The target was a pyridoxamine 5'-phosphate oxidase N-terminal domain-containing protein from Actinomycetota.

Target sequence: MSLDPQDPADIAAFVRQEGRAIVATVTPDGVPEAALVGITALDDGTLIFNVVPWARKLVNLKGNGRIAVVAGTVGPVSVQFEGPAVVTEGESAERYAAEFERLVPGSKSRYEGYEVVVVRPDWLRVYDVSHKPPLVVEARW

Starting minibinder sequence: SRREEIERRFEELKKMAREVGDEDALDFLQQMQAQFRQDPPALADSVAKALRRLLRMLRKKLNQ

Computed backbone of the complex, before any changes:
Amino acid sequence: MSLDPQDPADIAAFVRQEGRAIVATVTPDGVPEAALVGITALDDGTLIFNVVPWARKLVNLKGNGRIAVVAGTVGPVSVQFEGPAVVTEGESAERYAAEFERLVPGSKSRYEGYEVVVVRPDWLRVYDVSHKPPLVVEARW
Amino acid sequence: SRREEIERRFEELKKMAREVGDEDALDFLQQMQAQFRQDPPALADSVAKALRRLLRMLRKKLNQ
Repeated sequence: MSLDPQDPADIAAFVRQEGRAIVATVTPDGVPEAALVGITALDDGTLIFNVVPWARKLVNLKGNGRIAVVAGTVGPVSVQFEGPAVVTEGESAERYAAEFERLVPGSKSRYEGYEVVVVRPDWLRVYDVSHKPPLVVEARW
Repeated sequence: SRREEIERRFEELKKMAREVGDEDALDFLQQMQAQFRQDPPALADSVAKALRRLLRMLRKKLNQ
């Protein structure tokens, strides 16, 4: 029932079920910026999302490769992630785009102009307010 | 100039998208071009990369 932050596959399944997340990046001047993205996850905890080539996130990530992600905006459970993000290139971009399409059928793989971003979380926090008191559990990956 | 080269590429790809009837590609190119014009130096690298990928895709459709 409860998500296990020590189990990346458990967390990844939750992210896939949500399908969307809020990502936060930082401008060169230190200003936080947030956006809603379509997102999926691999069983090792890797997060994958794509963005248009004019997205502010790309400029922000070039200057600061740390990203924050929140999945779970509807139900009693949410997960906060932090970690490095990489804008993928070449064969790596092709592999992760294929994984995204496999996990999210009908996705944006037809949009050859999109950039594919990969996040490898090194910290996360699970909030579950279906408990009294709310369950709050952290992990480092 | 690099900006002029990128603008020529936009016009070429929009023409190709119209020829194959790919309305999604045409809409994407129009949006990208409008955004590019707001800050050409900042967007030149990402836009050039996207245009190369879209050119490959549209050429395949033209050859079908």

All structures and binding outcomes described here came from computation, and none was measured.

## Variant 1

Predicted binding dropped sharply when the binder's lysine 49 was changed to phenylalanine, alanine 50 to valine, arginine 53 to lysine and leucine 54 to phenylalanine. The starting design remained the incumbent, the best so far. In its third helix, Lys49 formed salt bridges with target Glu89 and Glu115, Arg53 hydrogen-bonded to the target's Tyr114 backbone, and Ala50 and Leu54 lay against target Gly113. The variant had no reliable pose, and no single mutation could be blamed.

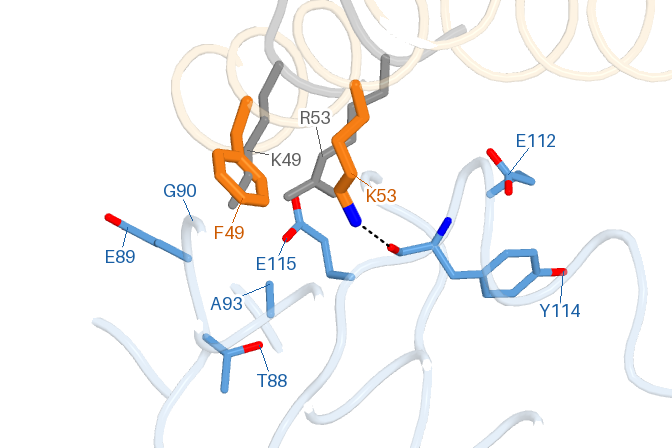
Arginine 53 to lysine and lysine 49 to phenylalanine near target Glu89, Tyr114 and Glu115, with old side chains gray, new ones orange and target residues blue. Each close-up shows one of several predicted models, with close polar atoms joined by dashes; the description keeps to bonds found in a majority of the models.

## Variant 2

Phenylalanine 28 to tyrosine with lysine 49 to arginine yielded a binder predicted to grip less firmly than the incumbent. Phe28, in the second helix, had touched target Pro53, Trp54, Gly113 and Tyr114. Tyrosine gained a hydrogen bond to the Gly113 backbone but lost Pro53. Arg49 kept both salt bridges, and binder Asp45 gained one with target Lys62. The lost packing may have outweighed these polar gains.

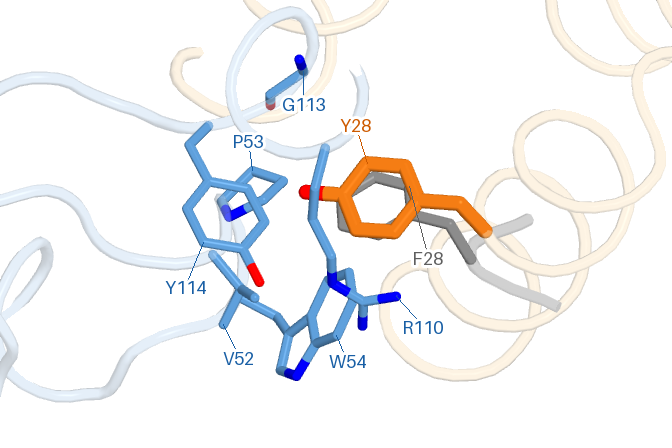
Phenylalanine 28 to tyrosine beside target Pro53, Trp54, Gly113 and Tyr114.

## Variant 3

With glutamine 35 to tryptophan, modelled binding went down steeply. Gln35, in the second helix, had rested on target Trp54. The variant could not be placed with confidence, perhaps because there was no room for a second bulky indole.

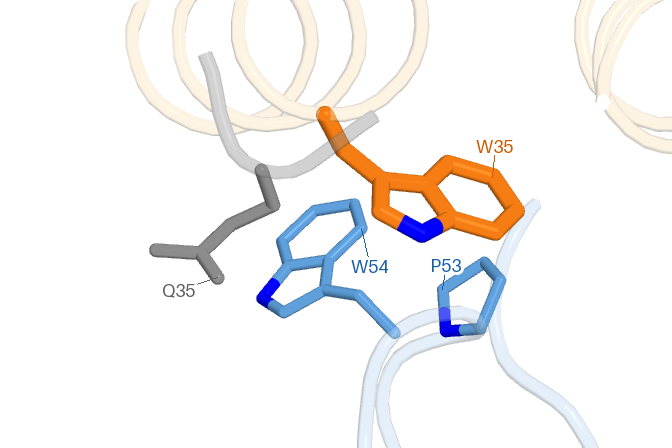
Glutamine 35 to tryptophan beside target Pro53 and Trp54.

## Variant 4

With serine 46 to asparagine and arginine 53 to isoleucine, the binder was predicted to rank below the incumbent. Ser46 had hydrogen-bonded to the target's Pro53 backbone, whereas asparagine only grazed the target. Ile53 still touched target Glu112 but, lacking a side-chain donor, lost the bond to Tyr114. Binder Ala50 also left target Gly113. Losing both backbone anchors plausibly explained the decline.

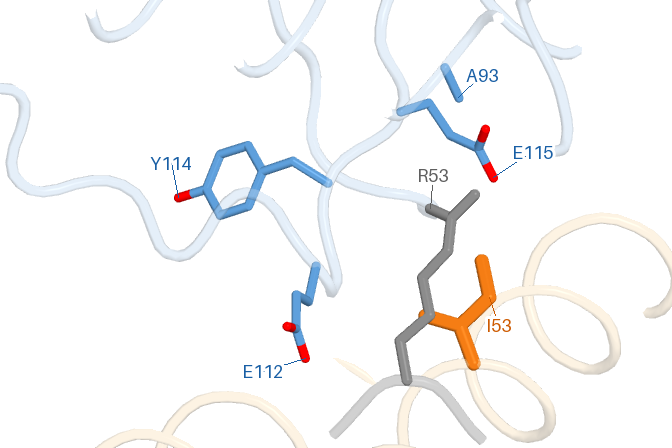
Arginine 53 to isoleucine near target Glu112, Tyr114 and Glu115.

## Variant 5

For leucine 43 to alanine with serine 46 to alanine, computed binding was far weaker than the incumbent's. Leu43, in the third helix, had packed against target Trp54. No dependable pose emerged, possibly because the pair removed both hydrophobic cover and the hydroxyl that bonded to target Pro53.

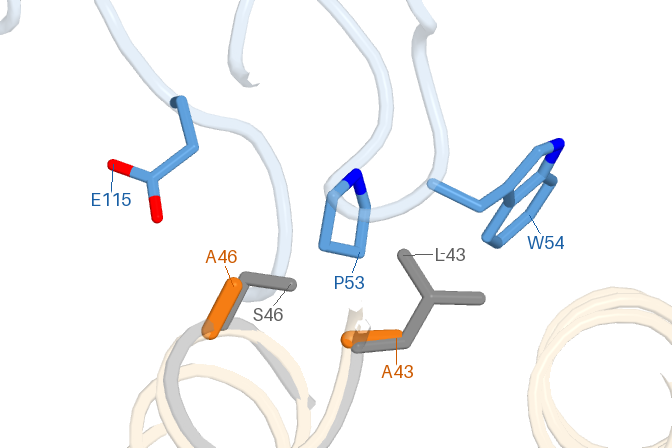
Serine 46 and leucine 43 to alanine, laid onto the earlier pose near target Pro53, Trp54 and Glu115.

## Variant 6

Together, phenylalanine 28 to tryptophan, leucine 43 to alanine, lysine 49 to threonine and arginine 53 to isoleucine greatly reduced predicted affinity. The original residues had engaged target Trp54, the Tyr114 backbone, Glu89 and Glu115. With so much altered and no trustworthy pose, the causes could not be separated.

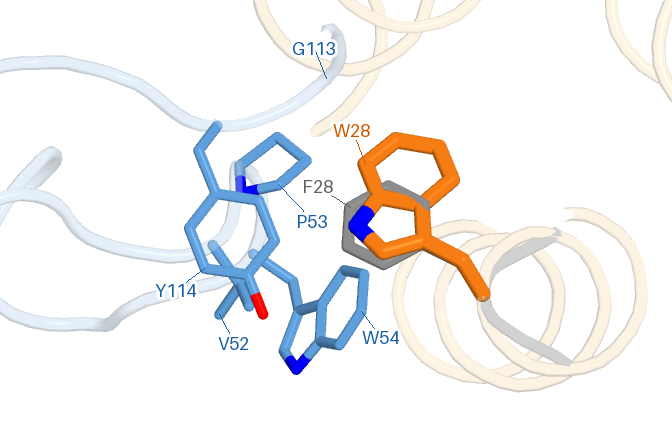
Phenylalanine 28 to tryptophan, laid onto the earlier pose near target Pro53, Trp54 and Tyr114.

## Variant 7

Given glutamine 35 to threonine and lysine 49 to serine, predicted binding fell a long way. The placement became uncertain. These shorter side chains may have failed to reach the old partners, target Trp54 for Gln35 and the two glutamates for Lys49.

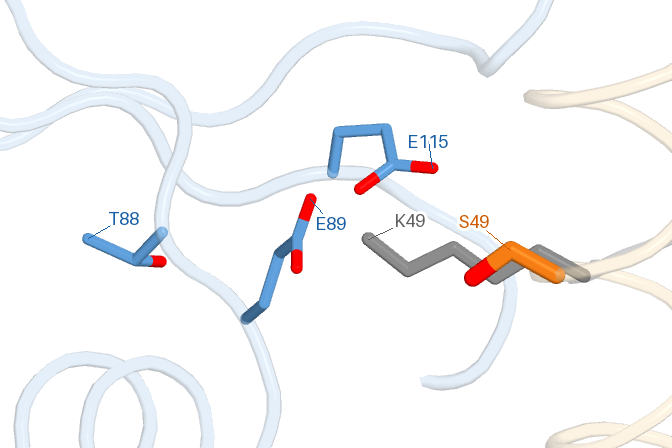
Lysine 49 to serine near target Glu89 and Glu115.

## Variant 8

Aspartate 24 to asparagine with methionine 32 to glutamine gave a much looser modelled grip. In the second helix, Asp24 had only brushed target Arg110, while Met32 packed against target Pro53 and Trp54. No firm pose was found. A polar amide against those rings was the likelier cause, though it was not tested alone.

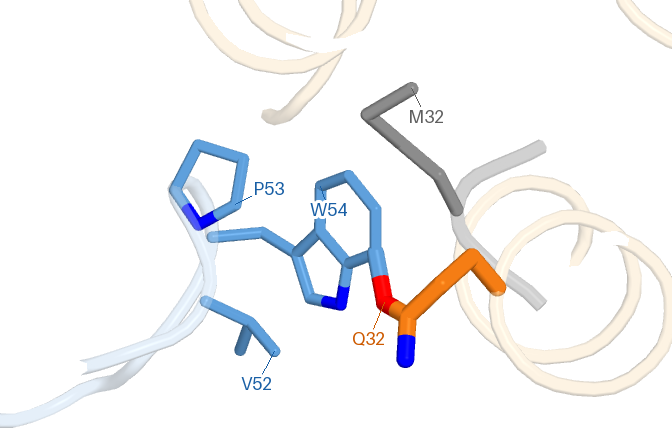
Methionine 32 to glutamine beside target Pro53 and Trp54.

## Variant 9

With aspartate 24 to glutamate, leucine 43 to phenylalanine, serine 46 to valine and lysine 49 to proline, expected binding went down. The pose was unresolved. Valine could not supply serine's hydrogen bond to target Pro53, and proline tends to disrupt helices, so either might have contributed.

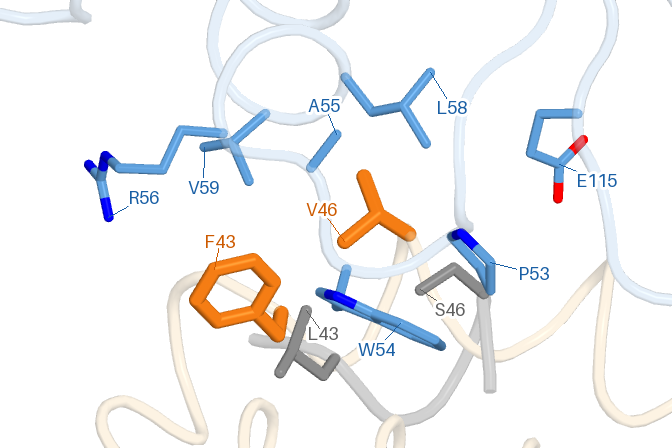
Serine 46 to valine and leucine 43 to phenylalanine near target Pro53, Trp54 and Leu58.

## Variant 10

With phenylalanine 28 to tryptophan alone, the binder was predicted to rank far below the incumbent. It had no convincing pose. The space between target Pro53, Trp54, Gly113 and Tyr114 apparently suited a phenyl ring better than an indole. This mutation could have sufficed to undo variant 6.

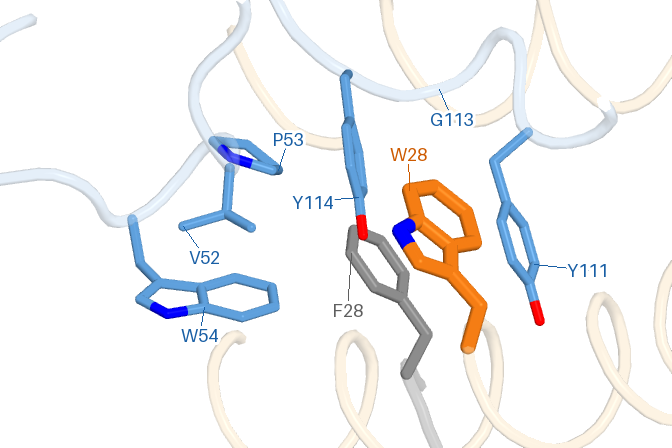
Phenylalanine 28 to tryptophan among target Pro53, Trp54, Gly113 and Tyr114.

## Variant 11

For phenylalanine 28 to tyrosine, serine 46 to tyrosine, lysine 49 to histidine and leucine 54 to lysine, computed binding was much weaker. Without a credible pose, explanation was tentative. A large ring replaced the small serine beside target Pro53, and a charge replaced the leucine that had covered target Glu112 and Gly113.

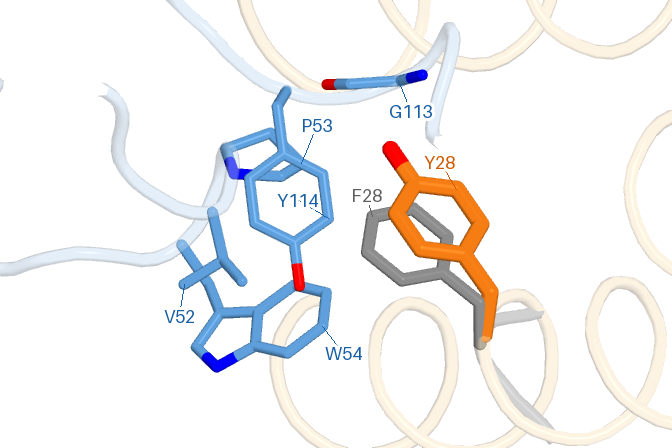
Phenylalanine 28 to tyrosine, laid onto the earlier pose near target Pro53, Trp54 and Gly113.

## Variant 12

Lysine 49 to alanine was roughly neutral for predicted affinity, and the incumbent stayed. Both salt bridges vanished, while binder Arg53 gained a hydrogen bond to the target's Gly113 backbone. That bond may have compensated, or the bridges may have been worth little, as is common where water competes. This cast more suspicion on Thr35 in variant 7.

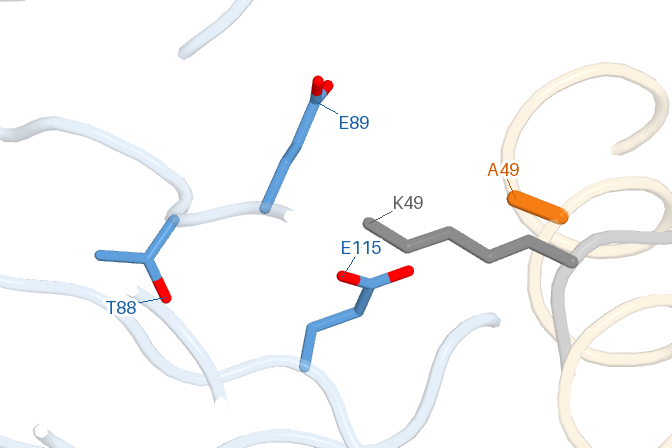
Lysine 49 to alanine near target Glu89 and Glu115.

## Variant 13

Predicted binding dropped heavily with methionine 32 to arginine and lysine 49 to isoleucine. No pose was well supported. Since position 49 had tolerated losing its charge, the stronger suspect was a charged arginine against target Pro53 and Trp54, although isoleucine was not cleared.

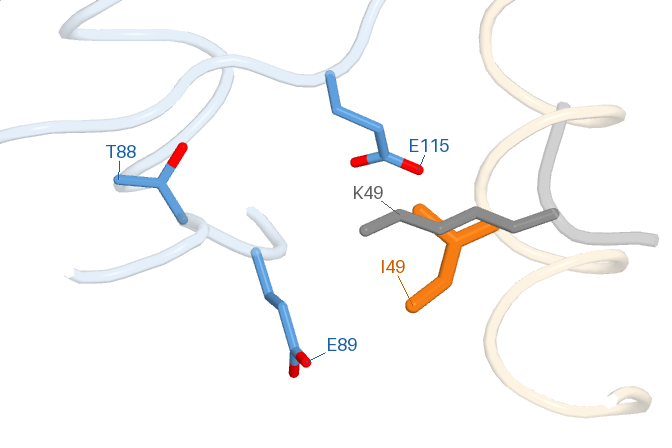
Lysine 49 to isoleucine near target Glu89 and Glu115.

## Variant 14

Aspartate 39 to alanine with lysine 49 to arginine yielded a binder predicted to grip more firmly, and it became the incumbent. Position 39, in a loop, made no lasting target contact before or after. Arg49 kept both salt bridges and packed against target Glu89. Binder Asp45 paired with target Lys62, and binder Arg53 bonded to the target's Gly113 backbone. Arg49 had also appeared in variant 2, so the contrast could reflect keeping Phe28, adding Ala39, or both.

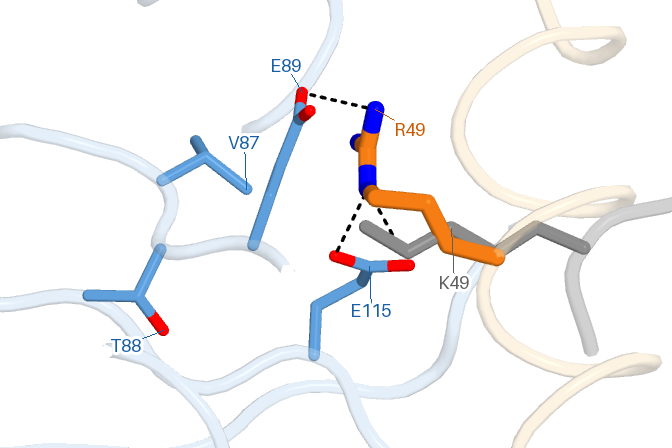
Lysine 49 to arginine near target Glu89 and Glu115.

## Variant 15

With alanine 50 to serine, modelled binding went up, and the mutation was carried forward. Alanine had touched target Pro53 and Gly113. Serine kept the Pro53 contact and hydrogen-bonded to the Gly113 backbone, probably helping by satisfying an exposed polar group with little added bulk.

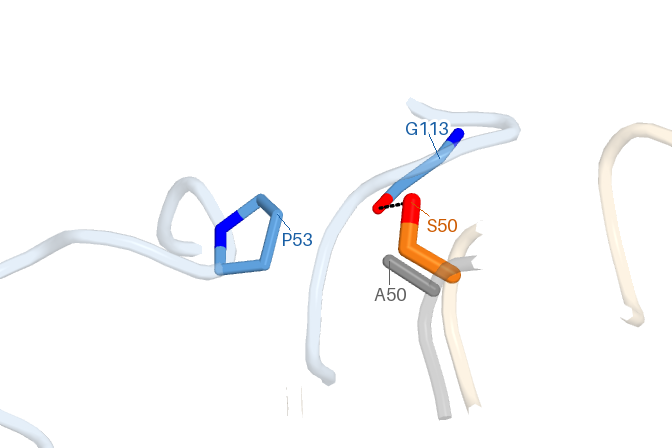
Alanine 50 to serine beside target Pro53 and Gly113.

## Variant 16

With glutamate 11 to aspartate, alanine 25 to threonine, alanine 34 to valine and lysine 60 to arginine, the binder was predicted to rank above the incumbent, and all four were kept. These positions, spread over the three helices, had no persistent target contact in either form, so their contacts did not explain the gain.

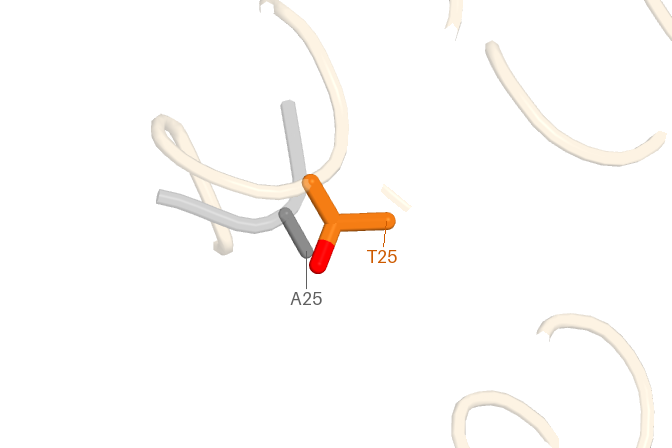
Alanine 25 to threonine, with no target residue close enough to draw.

## Variant 17

For phenylalanine 28 to glutamate with alanine 42 to glutamine, computed binding was far weaker than the incumbent's. Ala42 had scarcely reached target Val59, whereas Phe28 was central. The pose became unreliable, most plausibly because a carboxylate replaced the ring nestled against target Pro53, Trp54 and Tyr114.

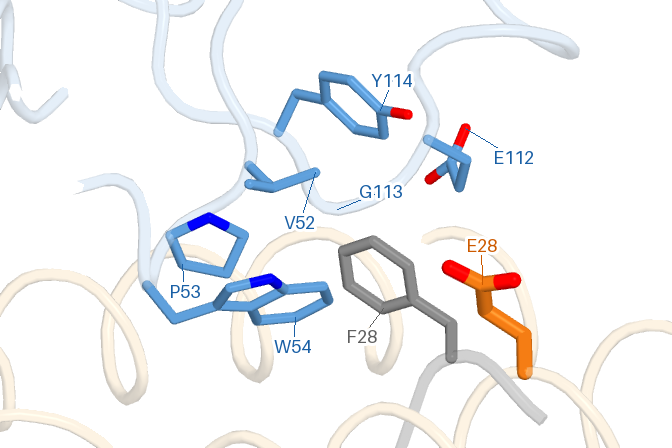
Phenylalanine 28 to glutamate near target Pro53, Trp54 and Tyr114.

## Variant 18

Serine 46 to tryptophan strongly reduced predicted affinity. The indole reached target Leu58 and Val87, and binder Arg49 gained a bond to the target's Thr88 backbone. However, the hydrogen bond to target Pro53 disappeared, as did the binder's Asp45 bridge to target Lys62 and its Arg49 packing on target Glu115. The extra bulk seemed to cost more than its new contacts repaid.

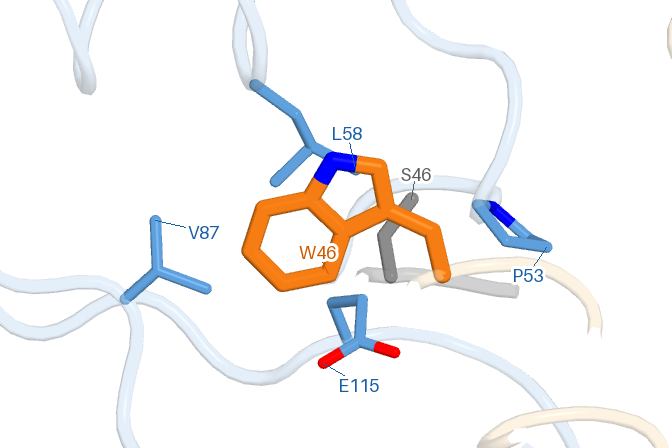
Serine 46 to tryptophan among target Pro53, Leu58, Val87 and Glu115.

## The final design

Variant 16 was the best overall, with a confidently modelled interface and far better predicted binding than the start. It carried Asp11, Thr25, Val34, Ala39, Arg49, Ser50 and Arg60.

Final sequence: SRREEIERRFDELKKMAREVGDEDTLDFLQQMQVQFRQAPPALADSVARSLRRLLRMLRRKLNQ

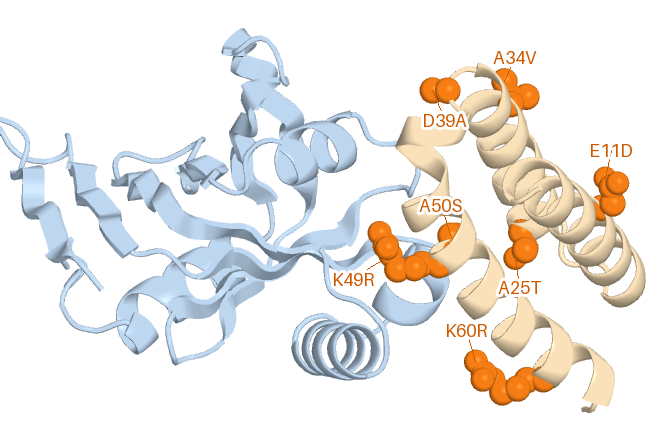
The final complex, with the target pale blue, the binder pale orange and side chains differing from the start as orange spheres.

The predictions favored enclosing target Pro53 and Trp54 with the binder's Phe28 and Met32, while binder Gln31, Gln35 and Leu43 added cover on Trp54. They also favored hydrogen bonds to the target's loop backbones, from small serines at binder positions 46 and 50 to Pro53 and Gly113, and from binder Arg53 to Tyr114. Binder Leu54 and Met57 supplied nonpolar packing on target Glu112.

Complementary charges completed the interface: binder Arg49 with target Glu89 and Glu115, binder Arg53 with target Glu115, binder Asp45 with target Lys62, and binder Arg56 with target Glu94. The charge at position 49, however, had been dispensable in the starting design.

The clearest things to avoid, according to the predictions, were tryptophans at binder positions 28, 35 and 46. Combined mutations also argued, less directly, against polar replacements at 28 or 32 and against removing the backbone anchors at 46 and 53.